Q: What is the target, and where does the binder sit on it?

A: The target is 4a-hydroxytetrahydrobiopterin dehydratase from Paenibacillus. Its site consists of a helix, a neighbouring strand and adjoining loops. A 68-residue minibinder pairs its first strand with the target strand and lays its first helix against the target helix. Every structure and outcome here is predicted, and none comes from a binding measurement.

Q: The target sequence is: MVFTQEEVEAHLDKLEGWEYEEGRWIVRKFTFTSFMKGIAFVDEVGLISEAFNHHPFITIDHKVVTLRLTSWDDGGITAIDIKEAQQYNEAYDRMMQN

The starting binder is: MRIEIEPKDGKALVRIDYPDGTVADLIVPDIKILGRVLVQSIDPPEKFAEWAFKNYGIPVKIYKRKEN

Structure prediction before any mutation:
Amino acid sequence: MVFTQEEVEAHLDKLEGWEYEEGRWIVRKFTFTSFMKGIAFVDEVGLISEAFNHHPFITIDHKVVTLRLTSWDDGGITAIDIKEAQQYNEAYDRMMQN
Amino acid sequence: MRIEIEPKDGKALVRIDYPDGTVADLIVPDIKILGRVLVQSIDPPEKFAEWAFKNYGIPVKIYKRKEN
């Protein structure tokens, strides 16, 4: 079910770094110390997104990876987007343990 | 250098924008090899295209971005 703006914002309060964009997307930029670490993260995103059968749009700009999520067929943000975003945060935190 | 990746149907559409205005477009046929392909994209576009075709049979379209 597509969340209202208020519902999305409430979920994002508990979800580090993700922002609501254009009333339809949630987006986070992940910064890395090197391009190669960004690539390793994209590999992990690939594995997670396949497990969900739900995939983000991915942009790599030097040391910054941007993930953009929406439930395209539903026309907005649903529970799967929120759950998936949390998994990406956890993957990032695991990679950046230092 | 900027890379845009659109996963779709177990594959990934990839566009690489190089600083000199060169663009490389390709389809990675299995998302599980995406990271290996992206690692090689640091090579010059022509060398990357040769590697992609030799190793995975992936055709890479190389062109200059249009300007207005």

Each step is compared with the current lead, initially this binder. What does I5W do? Binder I5 touches target I58 and I60 and forms a backbone hydrogen bond with I58.

A: Predicted binding is sharply reduced, and the binder cannot be placed reliably. Tryptophan is probably too large for the space beside the paired strands.

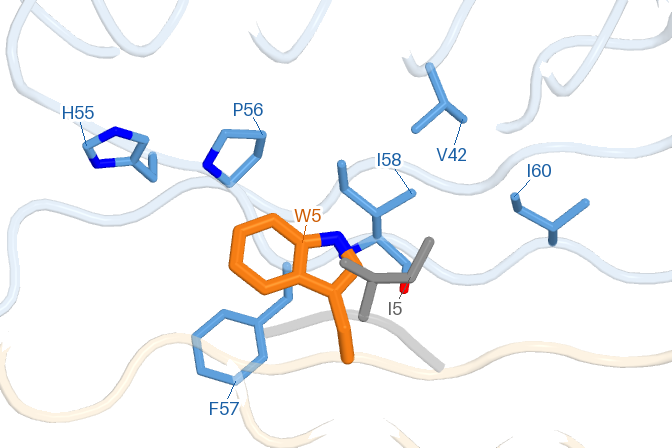
I5W is shown with target V42, H55, P56, F57, I58 and I60, with the old side chain gray, the new one orange and target residues blue. Each close-up shows one of several predicted models, with close polar atoms joined by dashes; only those that persist from model to model count as bonds in the text.

Q: On the binder helix, V39 contacts target M36. What about V39Y?

A: Predicted binding is essentially unchanged. Tyrosine meets the same methionine, so its ring seems to fit without adding anything useful.

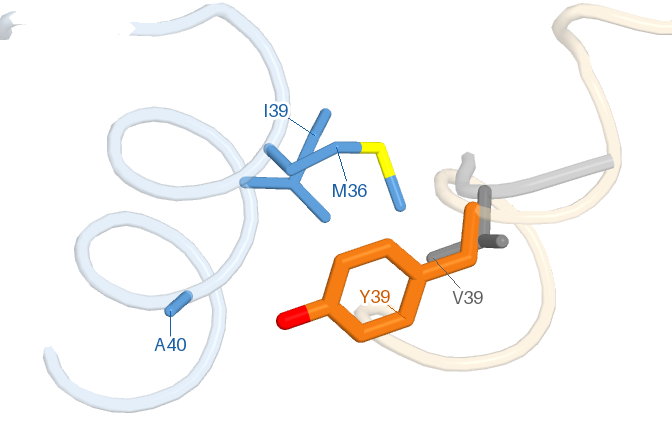
V39Y is shown with target M36, I39 and A40.

Q: Its neighbour L38 rests against target I39 and V42. How does L38V fare?

A: It is predicted to diminish binding. Valine keeps target I39 but loses V42, suggesting that it is too short to cover this hydrophobic patch.

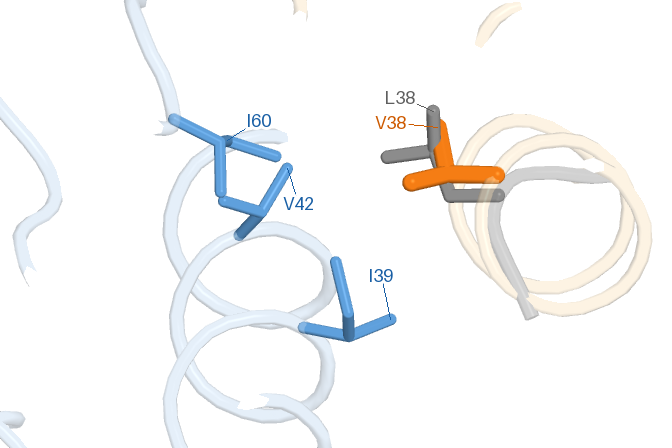
L38V appears beside target I39, V42 and I60.

Q: R36E reverses a charge on the binder helix, where R36 has no consistent target contact. Does that matter?

A: Predicted binding stays about the same. Glutamate finds no lasting partner either, which probably explains the tolerance.

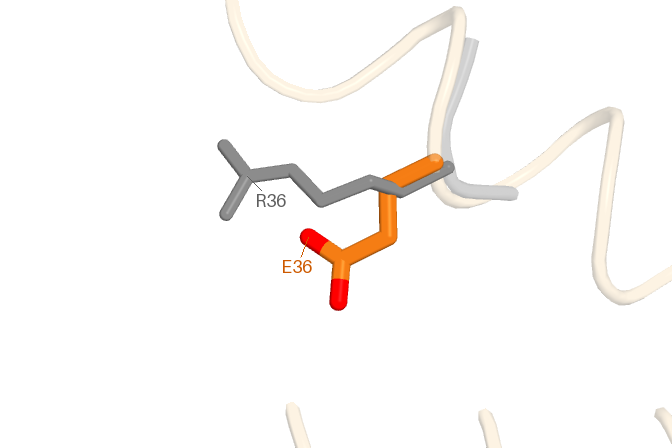
R36E is shown with no target residue near enough to draw.

Q: On the binder strand, I3 contacts target F35 and I60, with a backbone hydrogen bond to I60. What follows from I3D?

A: Predicted binding is greatly reduced, and no dependable bound arrangement emerges. Aspartate likely holds its charge against nonpolar side chains, where shedding water is costly.

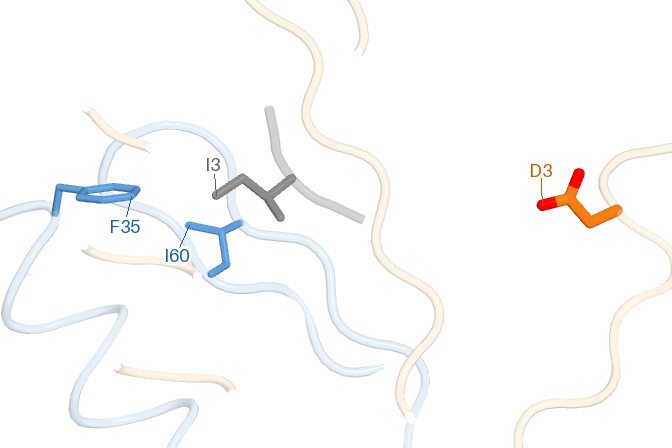
I3D is laid onto the earlier design's pose, beside target F35 and I60.

Q: The backbone of binder G35, in the helix, hydrogen-bonds to target D43. What does G35R do?

A: It leaves predicted binding roughly unchanged. Arginine lies against target A40 and D43, while binder R2 loses its salt bridge to target D61. The gains and losses may cancel.

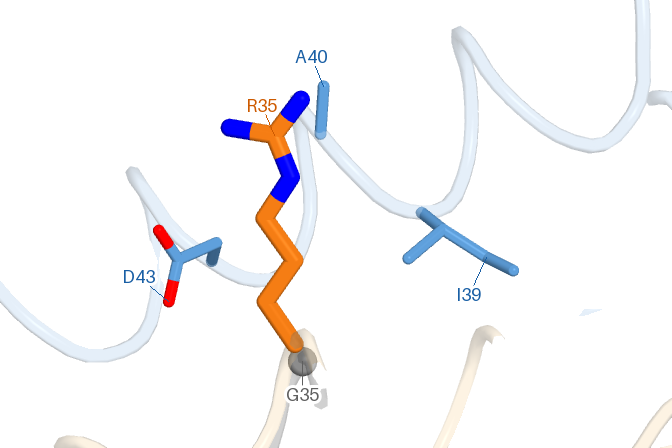
G35R is shown with target I39, A40 and D43.

Q: Besides that salt bridge, binder R2 touches target T59 from the strand. How about R2K?

A: Predicted binding is much the same. Lysine keeps the T59 contact without the bridge, suggesting that this charge pair contributes little.

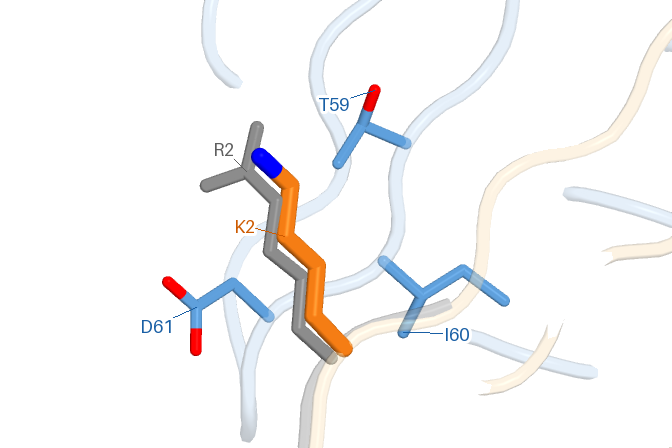
R2K appears with target T59, I60 and D61.

Q: At the binder's tip, loop residue M1 contacts target F35. What happens with M1T?

A: There is no real change in predicted binding. Threonine only grazes target I60, D61 and H62, and binder R2 again loses its bridge. The methionine appears dispensable.

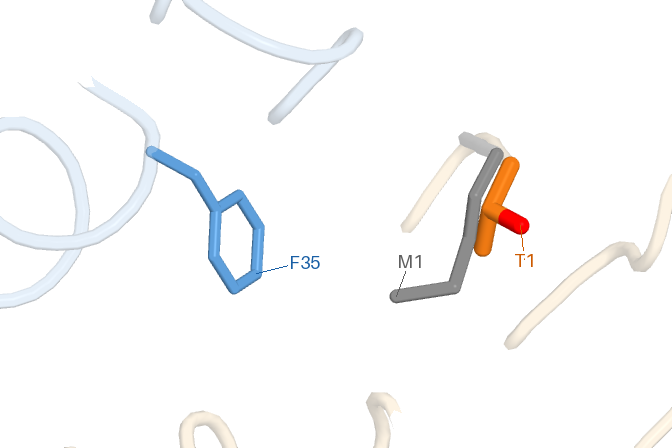
M1T is shown beside target F35.

Q: I31P puts proline in the binder helix, where I31 contacts target E50. What is the result?

A: Predicted binding is about level, so the starting binder remains the current lead. Proline touches target E50 and H55, and binder P7 and K32 gain target F57 and L47, respectively. However, binder I5 loses target I60, binder G35 loses its hydrogen bond, and binder D30 nears the similarly charged target E50. These shifts plausibly offset one another.

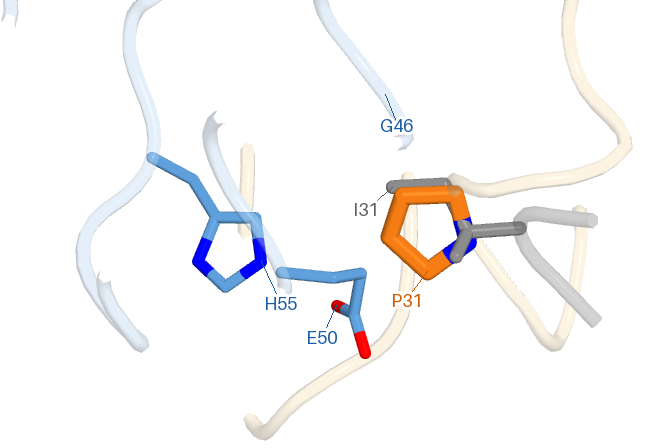
I31P is shown with target G46, E50 and H55.

Q: Back at binder I3, which lies against target F35 and I60, what does I3R do?

A: Predicted binding is improved, and this becomes the current lead. Arginine keeps the F35 contact and the backbone bond to I60, though it no longer nestles against I60. Unlike aspartate, it may offer a nonpolar stem while holding its charge out toward water. The contacts alone do not explain the gain.

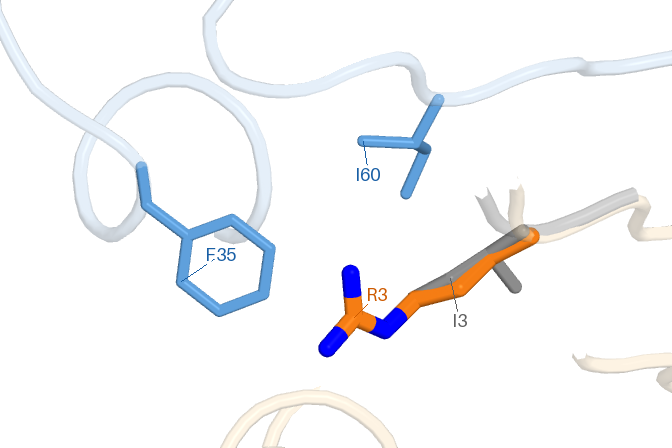
I3R appears beside target F35 and I60.

Q: In this lead, binder L38 contacts target I39. How does L38F compare?

A: Predicted binding is severely reduced, with no trustworthy placement of the binder. The rigid ring probably crowds the interface. Together with the valine result, this suggests a space suited to leucine's size and shape.

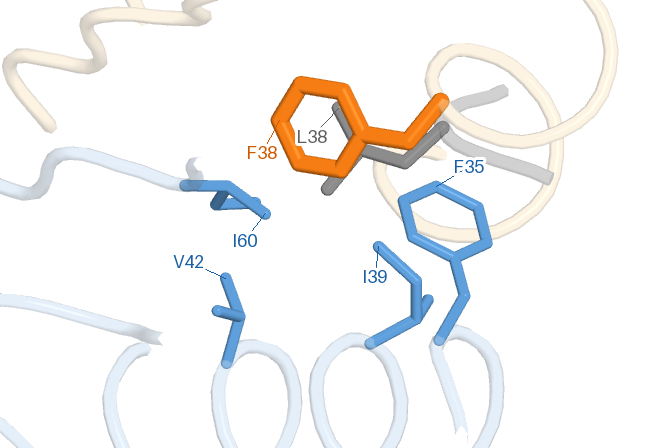
L38F is shown among target F35, I39, V42 and I60.

Q: Binder I31 now sits against target G46. What about I31W?

A: This mutation is predicted to boost binding, and it joins I3R in the current lead. Tryptophan spans target G46, E50, H55, P56 and I58. Binder P7 trades target I58 for P56 and F57, binder R2 adds close contact with target D61, and binder G35 loses its hydrogen bond. Because target G46 lacks a side chain, it likely leaves a hollow that a broad ring fills better than isoleucine or proline.

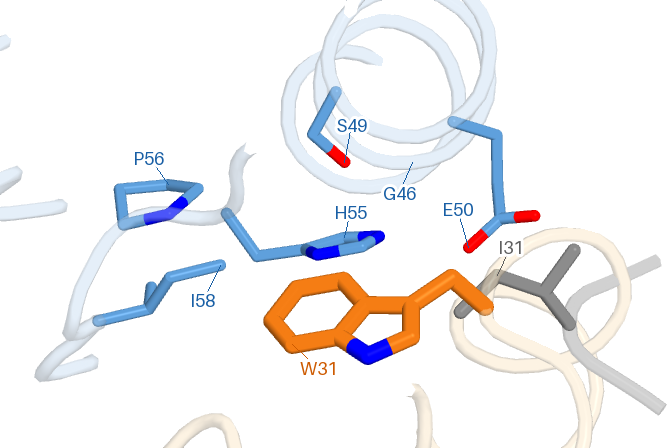
I31W is shown with target G46, S49, E50, H55, P56 and I58.

Q: Binder I5 still touches target I58 and I60. What is the effect of I5V?

A: Predicted binding is effectively unchanged, and the lead keeps isoleucine. Valine retains the contact and backbone bond with I58 but loses I60. Binder G35 regains its hydrogen bond, while binder R2 sits less snugly against target D61. A smaller branched side chain seems sufficient here.

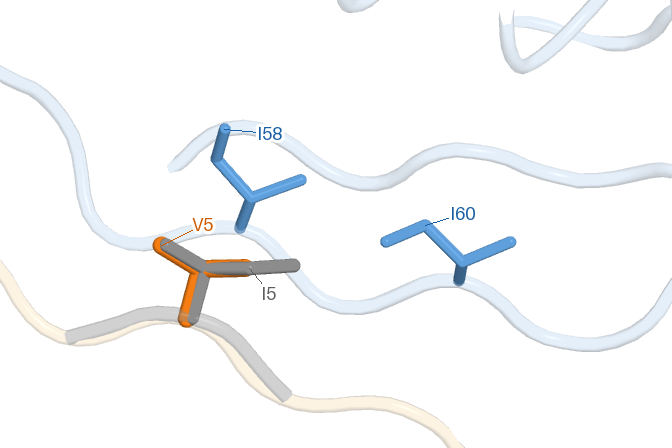
I5V appears with target I58 and I60.

Q: Binder R2 contacts target T59 and D61, forming a salt bridge with the latter. What does R2P do?

A: It is predicted to diminish binding drastically. The binder shifts, proline only brushes target F57, both backbone bonds to the target strand vanish, and binder R3 leaves target F35. Binder L13 now meets target F57, and binder E6 lands on target W72, near the like charge of D73. Since lysine is tolerated without the bridge, the likely cause is proline distorting the strand.

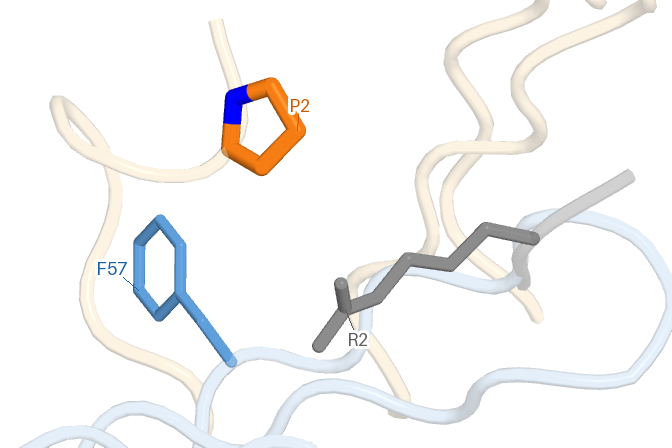
R2P is shown near target F57, with the old binder laid onto the new pose.

Q: K32R and G35A come together in the binder helix. K32 contacts target L47, while G35 only skims target I39 and D43. How does this step go?

A: Predicted binding is improved, and both mutations enter the current lead. R32 reaches target L47 and E50, and A35 rests on target D43, although binder L38 loses target V42. Arginine may suit the acidic surroundings, and alanine may steady the helix, but neither can be credited separately.

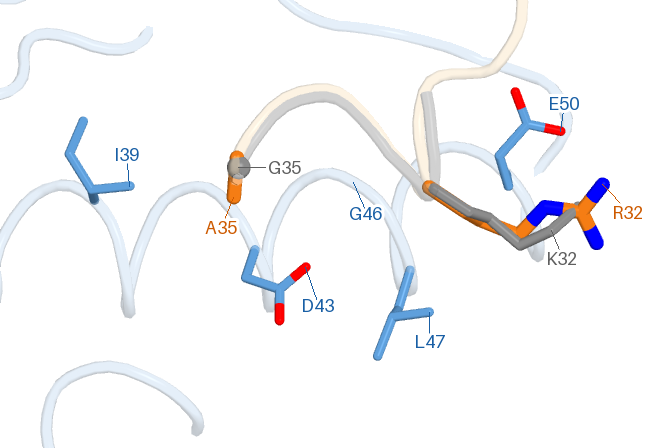
K32R and G35A are shown with target I39, D43, G46, L47 and E50.

Q: Further along that helix, binder I42 touches target F35. What about I42W?

A: Predicted binding is reduced, so isoleucine stays. Tryptophan still meets F35 and gains no partner. Its bulk may fit awkwardly, but the contacts do not reveal the cause.

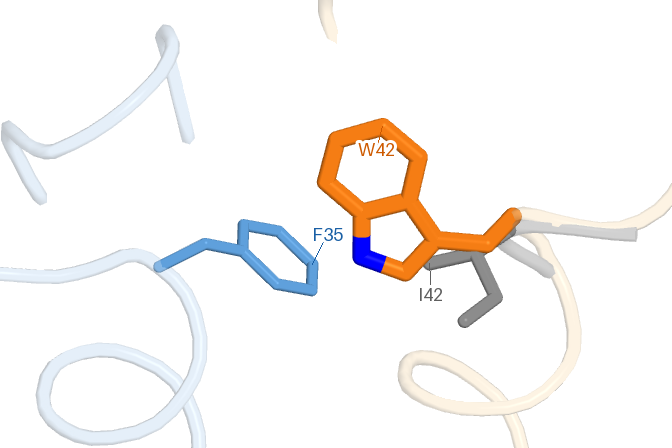
I42W appears beside target F35.

Q: Which design comes out best overall?

A: It is the one carrying I3R, I31W, K32R and G35A. Its predicted binding is greatly improved over the start, and its interface is modelled with confidence.

Its sequence is: MRREIEPKDGKALVRIDYPDGTVADLIVPDWRILARVLVQSIDPPEKFAEWAFKNYGIPVKIYKRKEN

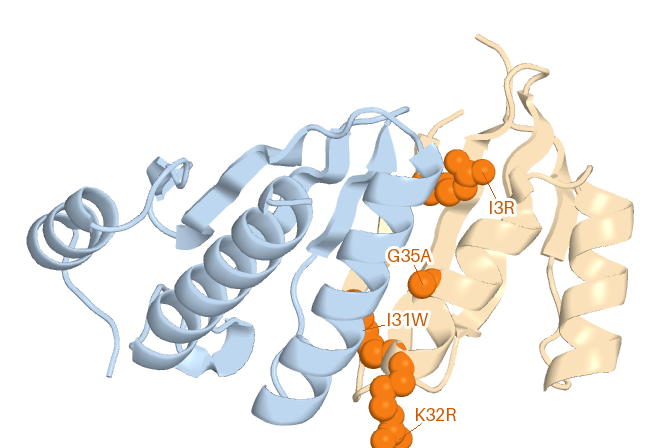
The whole final complex is shown with the target pale blue, the binder pale orange and side chains that differ from the start as orange spheres.

Q: What does this target want from a binder?

A: The predictions favor a strand whose positions 3 and 5 make backbone hydrogen bonds to target I60 and I58. Binder position 3 needs enough nonpolar length to meet target F35, with arginine doing best of those tried. Position 5 suits isoleucine or valine, and binder E6 and P7 extend the interface over target H55 to F57.

On the binder helix, they favor tryptophan at 31 over target G46, leucine at 38 against target I39, and isoleucine at 42 against target F35. Arginine at 32 and alanine at 35 are favored as a pair, facing target L47, E50 and D43. Binder positions 1, 36 and 39 tolerate the mutations tried.

The predictions argue against proline at binder position 2, aspartate at 3, shortening 38 to valine, and large aromatic rings at 5, 38 or 42. A ring appears to help only where the target has room for it and offers new surface to touch.